Client: What are we starting from, and how does it sit?

Consultant: The target is a lysozyme inhibitor LprI family protein from Colwellia. Every structure and change in binding here is computed, not measured.

Client: The target sequence is: MINKRTISSVLIFTYQLLSAPVYAHDPLDACLEVEQTAKSQSLCLDNLKEVVERELQTWINTHILNLEEKITATWRPAALKLFRRSESDFVAFREHECRWQYFATPPEKSATLTYKRCYILITQNRIDQLSKTL

The starting design, a 90-residue minibinder, is: DDDDDDDDLSDKEYKKIFKEIAKAYKSIRKLIAKNPEAAKKNPAVIARAKAAFIAAVQLYVKAYGKDKGAAKKVKKLVKKLLKLVLSLKQ

Backbone model:
């Protein structure tokens, strides 16, 4: 008999996020402190990378929603056009910034962890910026 | 659930996801109403509000251009969750 605790994939994902280690306050640091191997650290960072990317897209789409309403009210499309360009430039910047760090990593250290850590940190900072500029 | 089912939400699935997001919103509102200052400092409350907000925006994007009525309803929920999330950041 199947219980009716069926939760949408969105809410199940929310519970997984909430059960992540929180003793460092920073999920990035938690992945690196709790996991004992580079492989398990990298898997933890994969999950966090997907979480921050989803959050980034959420704030981007919220800005677009608001800017589209302003176009209806003011008939001035320039802000939306420049916002879309700014986000495209951000994605390119993030990739180039994290890729040079990847290739600069000495062979005795994990280039993969370096890239993922860079990606997450830069994305978290952009999320914070976007949340403050609505 | 990594990727490929984003383009196939049925009307039943939209309604189910919408109801669950709305329920999460109400639950978080109640928690904040009990102790607003403690809620602002509680990582679990913040994470739940962010997750509900993320889910609402994703549902809006999926409905946009496909079902104007559904998109309108979800947009109202997005705006409520946006206010909620912003109230927790200050």
């Amino acid at each position: 008999m199947i219980n009716k605790r069926t939760i949408s994939s969105v809410l199940i994902f929310t519970y997984q996020l909430l059960s992540a280690p929180v003793y460092a306050h920073d999920p990035l640091d938690a992945c690196l402190e709790v996991e004992q191997t580079a492989k398990s650290q990298s898997l933890c960072l994969d999950n966090l990378k997907e979480v921050v990317e989803r959050e980034l897209q959420t704030w981007i789409n919220t800005h677009i929603l608001n800017l589209e309403e302003k176009i209806t009210a003011t008939w001035r499309p320039a802000a939306l056009k420049l916002f879309r360009r700014s986000e495209s430039d951000f994605v390119a910047f993030r990739e180039h910034e994290c890729r040079w760090q990847y290739f600069a990593t000495p062979p005795e250290k994990s280039a993969t962890l370096t890239y993922k850590r860079c990606y997450i940190l830069i994305t978290q900072n952009r999320i914070d910026q976007l949340s403050k500029t609505l | 659930d990594d990727d490929d089912d984003d383009d196939d939400l049925s009307d039943k699935e939209y309604k189910k996801i919408f109801k669950e997001i709305a329920k999460a919103y109400k639950s978080i509102r109640k928690l904040i109403a009990k102790n607003p200052e403690a809620a602002k400092k509680n990582p679990a409350v913040i994470a739940r509000a962010k997750a509900a907000f993320i889910a609402a925006v994703q549902l809006y994007v999926k409905a946009y251009g496909k079902d104007k009525g559904a998109a309108k309803k979800v947009k109202k929920l997005v705006k409520k969750l946006l206010k909620l999330v912003l109230s927790l950041k200050q």

Consultant: It rests its third and fourth helices on a largely helical surface. Binder F53, I54, V57, L82, V85 and L86 cover the patch around target T58, W59 and T62. Nearby, binder K50 forms a salt bridge with target E55, while binder K75 and K79 pair with target E69.

Client: The first mutant has I to T at position 54, Y to L at 64 and L to V at 86. I54 lies against target R54, E55 and T58, Y64 grazes target E68, and L86 meets target W59. Do we lose affinity?

Consultant: Yes, predicted affinity falls sharply, and no reliable binding arrangement emerges. Threonine adds polarity and valine shortens the reach toward W59, but their effects cannot be separated. We keep the starting design as the parent sequence.

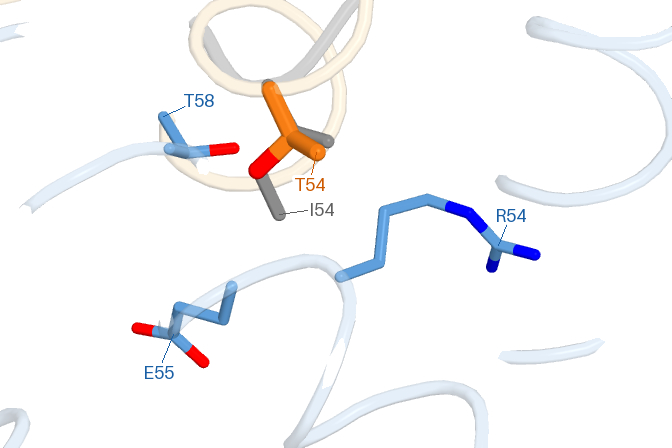
I to T at position 54, overlaid on the earlier pose near target R54, E55 and T58, with the old side chain gray, the new one orange and target residues blue. Throughout, dashed lines are the polar contacts of just the one model drawn; the description keeps to bonds found in a majority of the models.

Client: Take K to M at position 50, V to I at 85 and K to A at 89. The old residues pair with target E55, touch target W59 and hydrogen-bond to target S131, respectively. Is this binder less effective?

Consultant: Yes, it is predicted to be less effective. It docks differently, with M50 on target T14 and L18, I85 on L18, and A89 making no lasting contact. Losing both lysines' polar interactions may loosen the original placement.

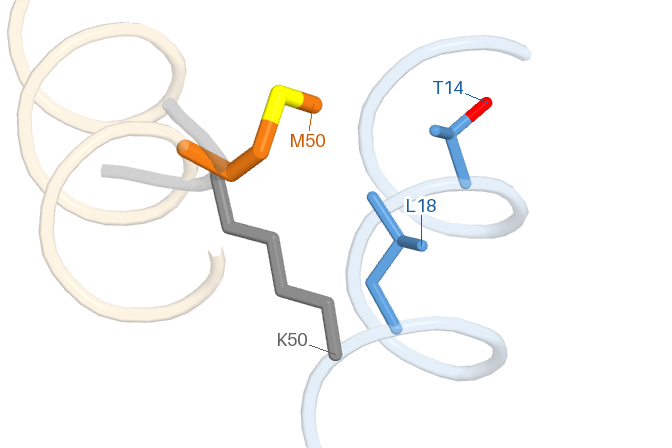
K to M at position 50 near target T14 and L18, with the old binder overlaid on the new pose.

Client: Consider I to N at position 54 with K to W at 75. I54 sits by target T58, and K75 touches target L65 and pairs with E69. Does this raise, lower or preserve binding?

Consultant: It lowers predicted binding greatly, leaving no trustworthy pose. Asparagine makes a packing position polar, and tryptophan cannot form the salt bridge. Either could be responsible.

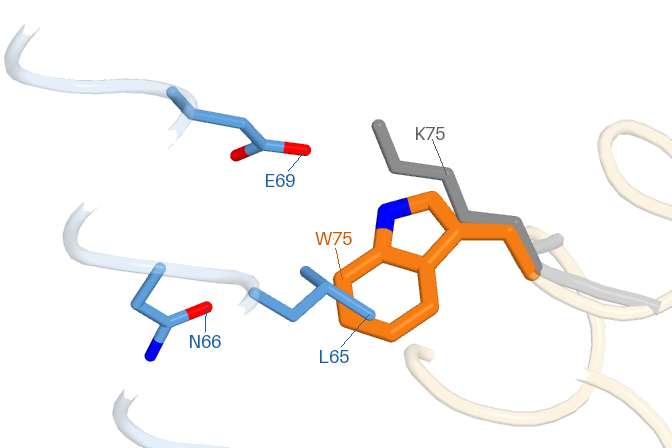
K to W at position 75, overlaid on the earlier pose near target L65, N66 and E69.

Client: For I to Y at position 54 alone, where isoleucine meets target R54, E55 and T58, which way does binding move?

Consultant: Steeply downward in the prediction, with no dependable pose. The large ring probably does not fit so close to the target helix.

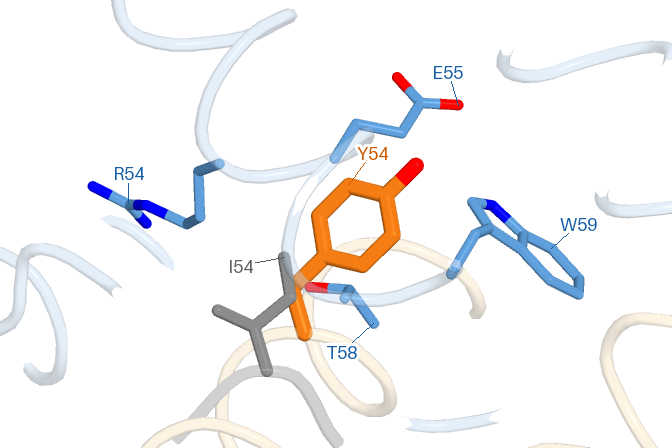
I to Y at position 54 near target R54, E55, T58 and W59.

Client: F53, in the binder's third helix, packs against target T58, W59 and T62. Which binds more tightly, the mutant with F to Y at position 53 or the parent sequence?

Consultant: The parent sequence, by a wide predicted margin, and the mutant's placement is uncertain. Tyrosine adds only a hydroxyl, which suggests this spot lacks room or a hydrogen-bonding partner for it.

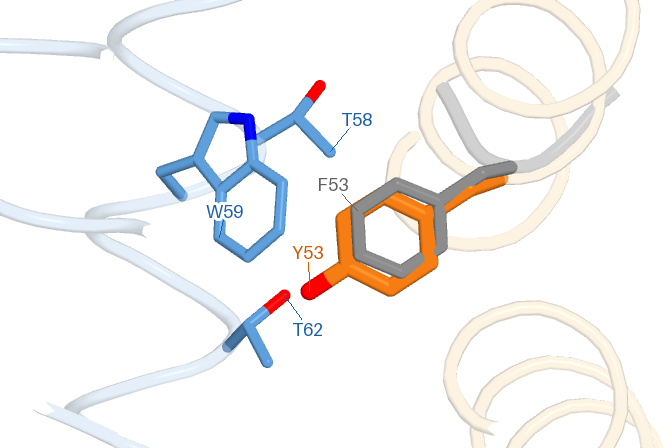
F to Y at position 53, overlaid on the earlier pose near target T58, W59 and T62.

Client: Is F to G at position 53 with L to H at 82 tolerated? Both old residues touch target W59 and T62, and L82 also reaches target L134.

Consultant: No, much of the predicted affinity is lost, along with any clear pose. Glycine removes the ring and tends to weaken helices, while histidine is more polar than leucine. Together they probably dismantle the hydrophobic center.

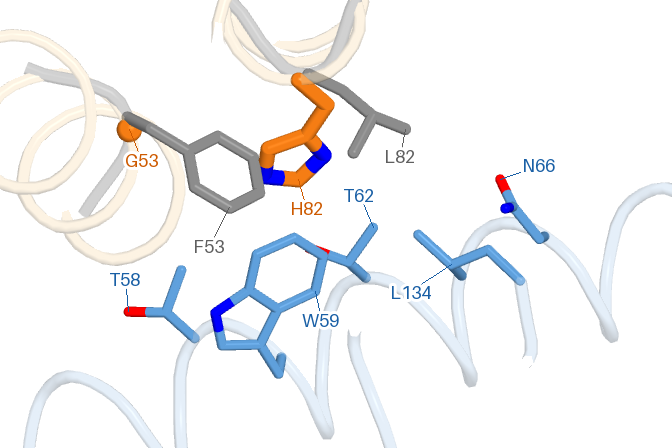
F to G at position 53 and L to H at 82, overlaid on the earlier pose near target T58, W59, T62 and L134.

Client: If we make A to G at position 51, which has no lasting target contact, and F to Y at 53, over target W59, do we lose affinity?

Consultant: Yes, predicted affinity drops heavily, with no settled pose. The tyrosine does that alone, so we learn only that glycine does not rescue it.

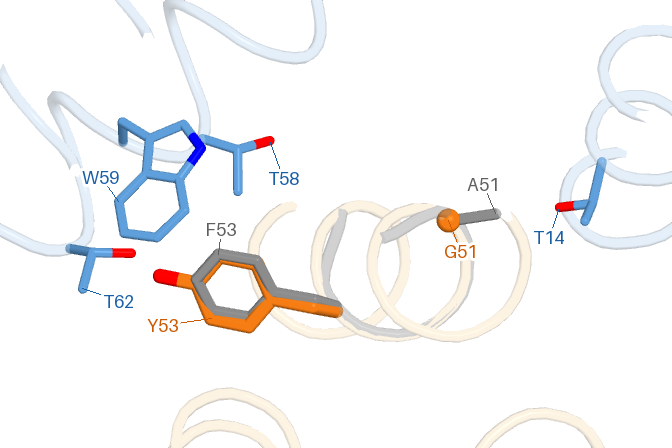
A to G at position 51 and F to Y at 53, overlaid on the earlier pose near target T14, T58, W59 and T62.

Client: Does L to K at position 82 render the binder less effective? That leucine, in the fourth helix, touches target W59, T62 and L134.

Consultant: Yes, far less effective by prediction, and it finds no convincing placement. Burying a charge among these neighbors would be costly. Together with the histidine mutant, this suggests the position needs a nonpolar side chain.

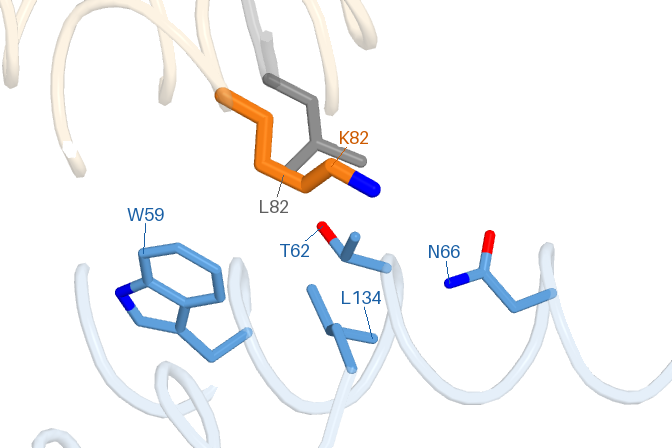
L to K at position 82 near target W59, T62, N66 and L134.

Client: Consider I to T at position 17, F to Q at 53 and V to N at 61. I17 has no steady target contact, F53 covers target T58, W59 and T62, and V61 touches target N61. What happens to binding?

Consultant: Predicted binding falls a long way, and the pose is unresolved. All three replacements add polarity. Losing F53 is a likely cause, given its sensitivity, though the others may contribute.

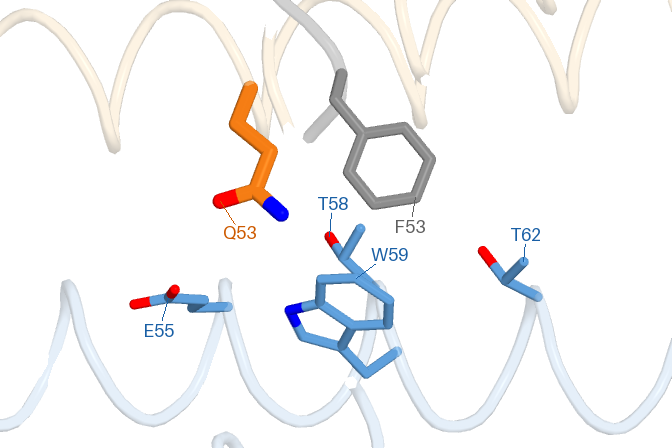
F to Q at position 53 near target E55, T58, W59 and T62.

Client: For V to T at position 57, which rests on target T58, plus L to K at 82, beside target W59, which way does binding go?

Consultant: Far downward, the prediction says, with no credible pose. The lysine suffices for that, so the threonine cannot be judged here.

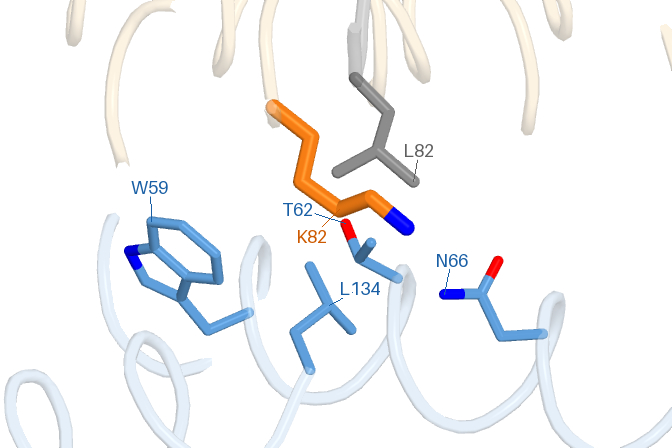
L to K at position 82 near target W59, T62, N66 and L134.

Client: Compare the parent sequence with D to I at position 5 plus K to R at 50. D5 is in a loop without steady target contact, and K50 pairs with target E55. Which binds more tightly?

Consultant: The mutant is predicted to, and it becomes the parent sequence. The pose shifts, yet neither I5 nor R50 holds a steady target contact. The contacts do not explain the gain, and neither replacement can take sole credit.

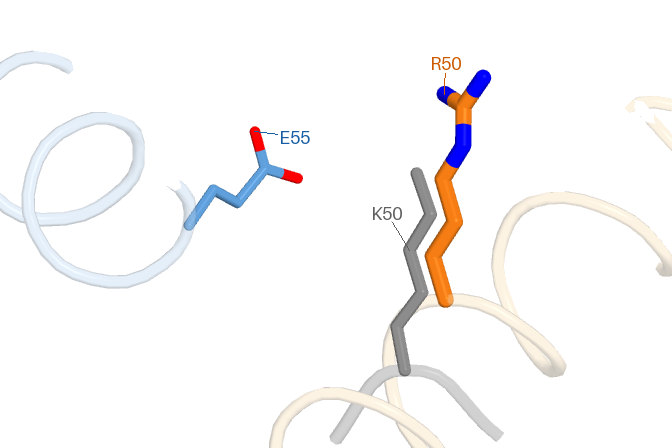
K to R at position 50 near target E55.

Client: Is E to Q at position 20 tolerated? E20 is in the binder's first helix and has no lasting target contact.

Consultant: No, predicted affinity is much lower, and the pose becomes unreliable. Interface contacts offer no explanation. The charge might support the binder's own fold, but that is a guess.

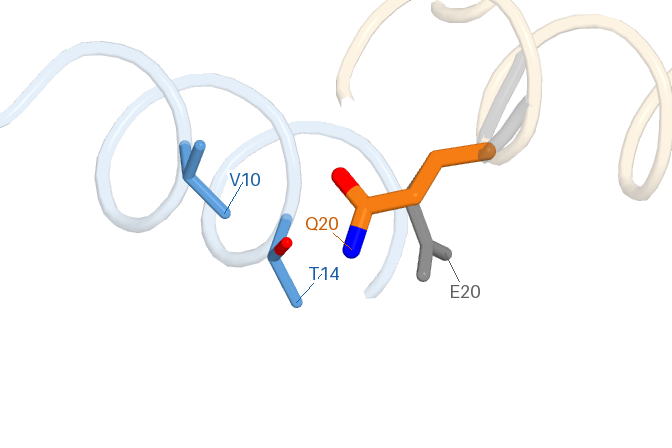
E to Q at position 20, overlaid on the earlier pose with target V10 and T14.

Client: Suppose we make E to N at position 13, A to F at 52 and V to T at 57. E13 has no regular target contact, A52 brushes target L17, and V57 meets target T58. Do we lose affinity?

Consultant: Yes, the predicted loss is large, with no firm pose. Phenylalanine may crowd a small space, or threonine may be too polar against the target helix. The causes are entangled.

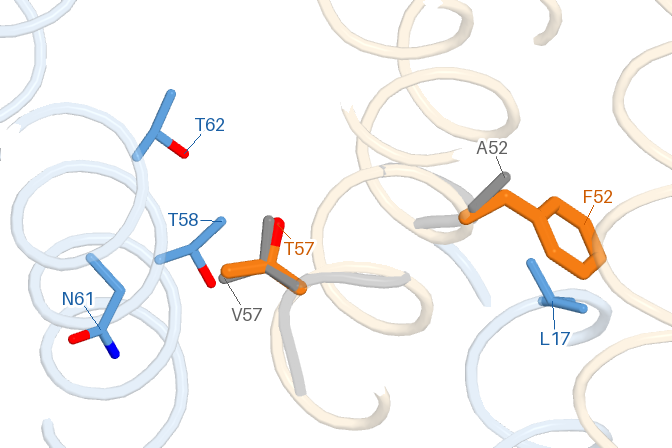
A to F at position 52 and V to T at 57, overlaid on the earlier pose near target L17, T58, N61 and T62.

Client: Next are A to R at position 44, V to L at 85 and L to A at 86. A44 lacks steady target contact, V85 lies on target W59, and L86 now only skims target W59, S131 and L134. Is the binder less effective?

Consultant: Yes, much less in the prediction, and no pose stands out. Reshaping the cover over W59 could be the reason, although the arginine cannot be excluded.

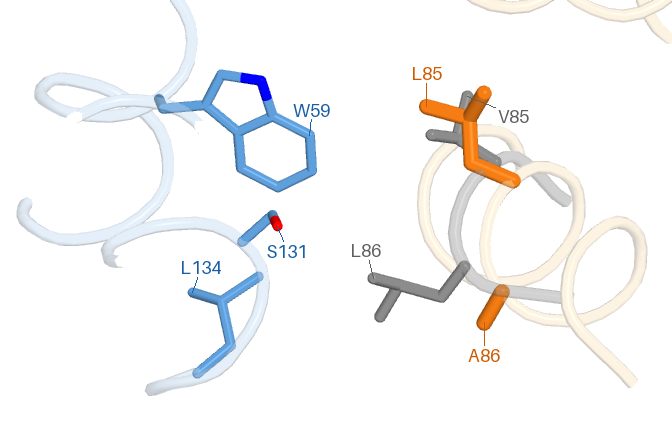
V to L at position 85 and L to A at 86, overlaid on the earlier pose near target W59, S131 and L134.

Client: Consider Y to Q at position 64, K to R at 75 and K to Y at 89. Y64 grazes target E68, K75 touches target L65 and pairs with E69, and K89 rests on target S131. Does binding rise, fall or hold?

Consultant: Predicted binding falls sharply, without a reliable pose. Keeping a positive charge at 75 is not enough in this combination, though any of the three replacements could be responsible.

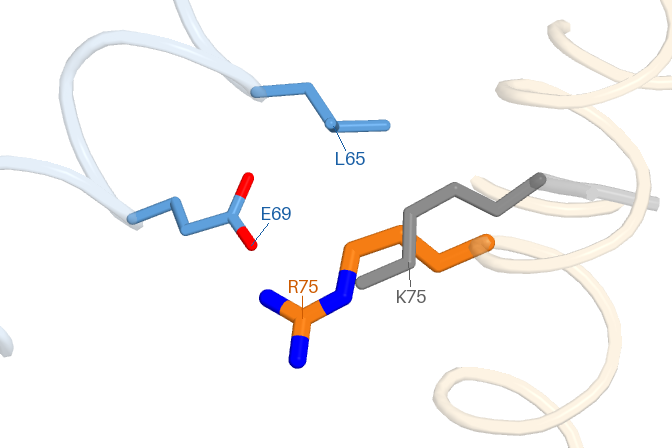
K to R at position 75 near target L65 and E69.

Client: Take R to A at position 48, V to M at 57 and Q to E at 58. R48 has no steady target contact, V57 touches target T58, and Q58 lies against target F13 and R54. Which way does binding move?

Consultant: Upward: predicted binding improves, and this becomes the parent sequence. M57 spans target T58, N61 and T62, E58 forms a salt bridge with target R54, and A48 grazes target T14. As the pose shifts, binder I17 gains contact with target I7, and binder V61 leaves target N61. Wider packing and the new charge pair plausibly help, but neither is isolated.

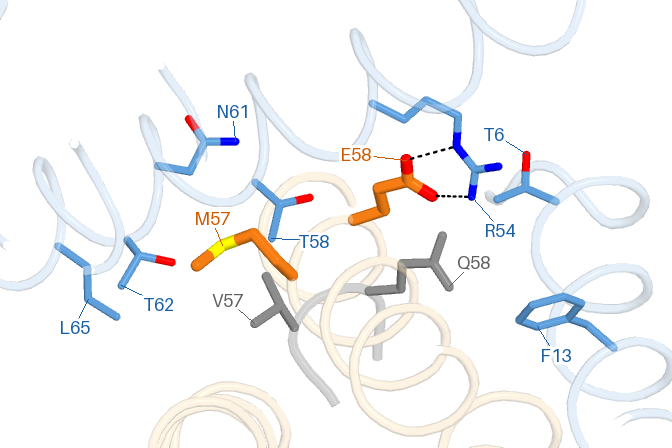
V to M at position 57 and Q to E at 58 near target F13, R54, T58, N61 and T62.

Client: I54 still meets target R54, E55 and T58. Which binds more tightly, I to V at position 54 or the parent sequence?

Consultant: The valine mutant, by prediction, so we carry it forward. It keeps the same neighbors with one carbon fewer, perhaps letting the helices settle together more comfortably. A tight, nonpolar spot would also fit the losses with tyrosine, threonine and asparagine, though those arise in an earlier parent sequence and the last two come with other replacements.

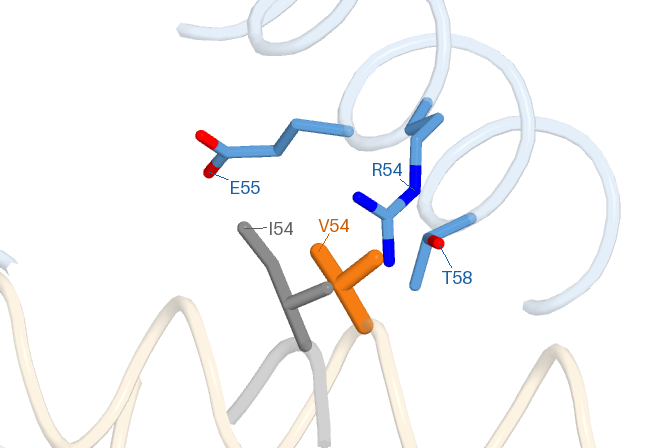
I to V at position 54 near target R54, E55 and T58.

Client: Are M to F at position 57, Y to N at 60 and K to I at 75 tolerated together? M57 spans target T58, N61 and T62, Y60 and K75 touch target L65, and K75 pairs with target E69.

Consultant: No, predicted affinity drops greatly. In a shifted pose, F57 touches target T58, N61 and L65, while N60 and I75 hold no steady contact. Binder F53 also loses target T62, and binder K79 loses its salt bridge with E69. Losing both charge pairs at that edge probably matters, and the new ring may displace the center.

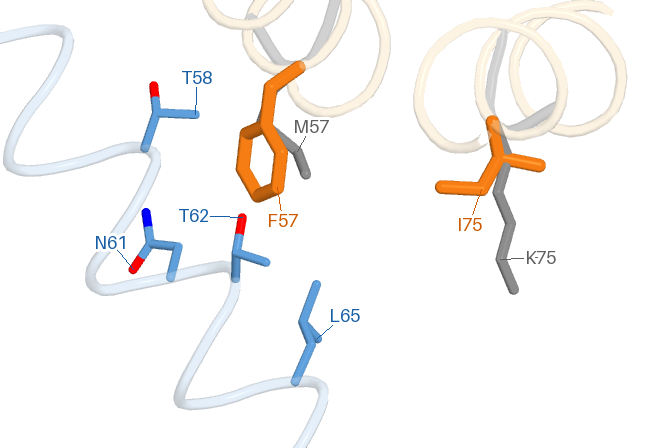
M to F at position 57 and K to I at 75 near target T58, N61, T62 and L65, with the old binder overlaid on the new pose.

Client: Which design is best overall?

Consultant: The one carrying I5, A48, R50, V54, M57 and E58. It is predicted to bind far better than the start, with a confidently modelled interface.

Its sequence is: DDDDIDDDLSDKEYKKIFKEIAKAYKSIRKLIAKNPEAAKKNPAVIAAARAAFVAAMELYVKAYGKDKGAAKKVKKLVKKLLKLVLSLKQ

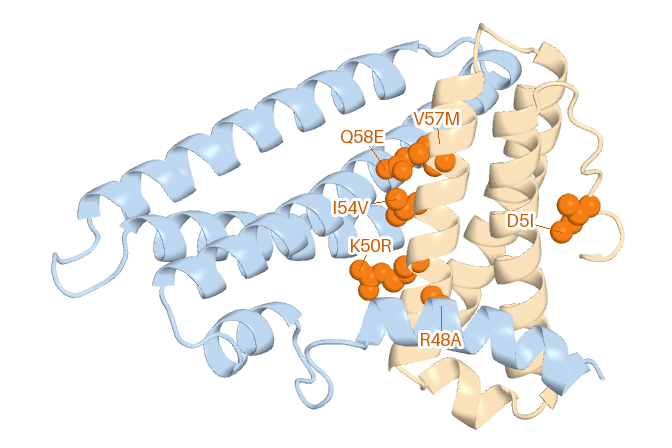
The final complex, with the target pale blue, the binder pale orange and side chains that differ from the start as orange spheres.

Client: So what does this target want from a binder?

Consultant: The predictions favor a closely fitted hydrophobic center over target T58, W59 and T62. Single replacements support phenylalanine at binder position 53, leucine at 82 and a compact valine at 54. With less direct evidence, they favor flexible methionine at 57, V85 and L86 against target W59, and Y60 against target L65.

Around that center they favor complementary charges. In the final model, binder R50 now pairs with target E55, binder E58 with target R54, binder K75 and K79 with target E69, and binder K89 with target D128 while hydrogen-bonding to S131.

They argue against a hydroxyl on the ring at 53, bulk at 54, charge at 82 and, more tentatively, removing the outer lysines. Even binder E20, with no steady target contact, appears worth keeping.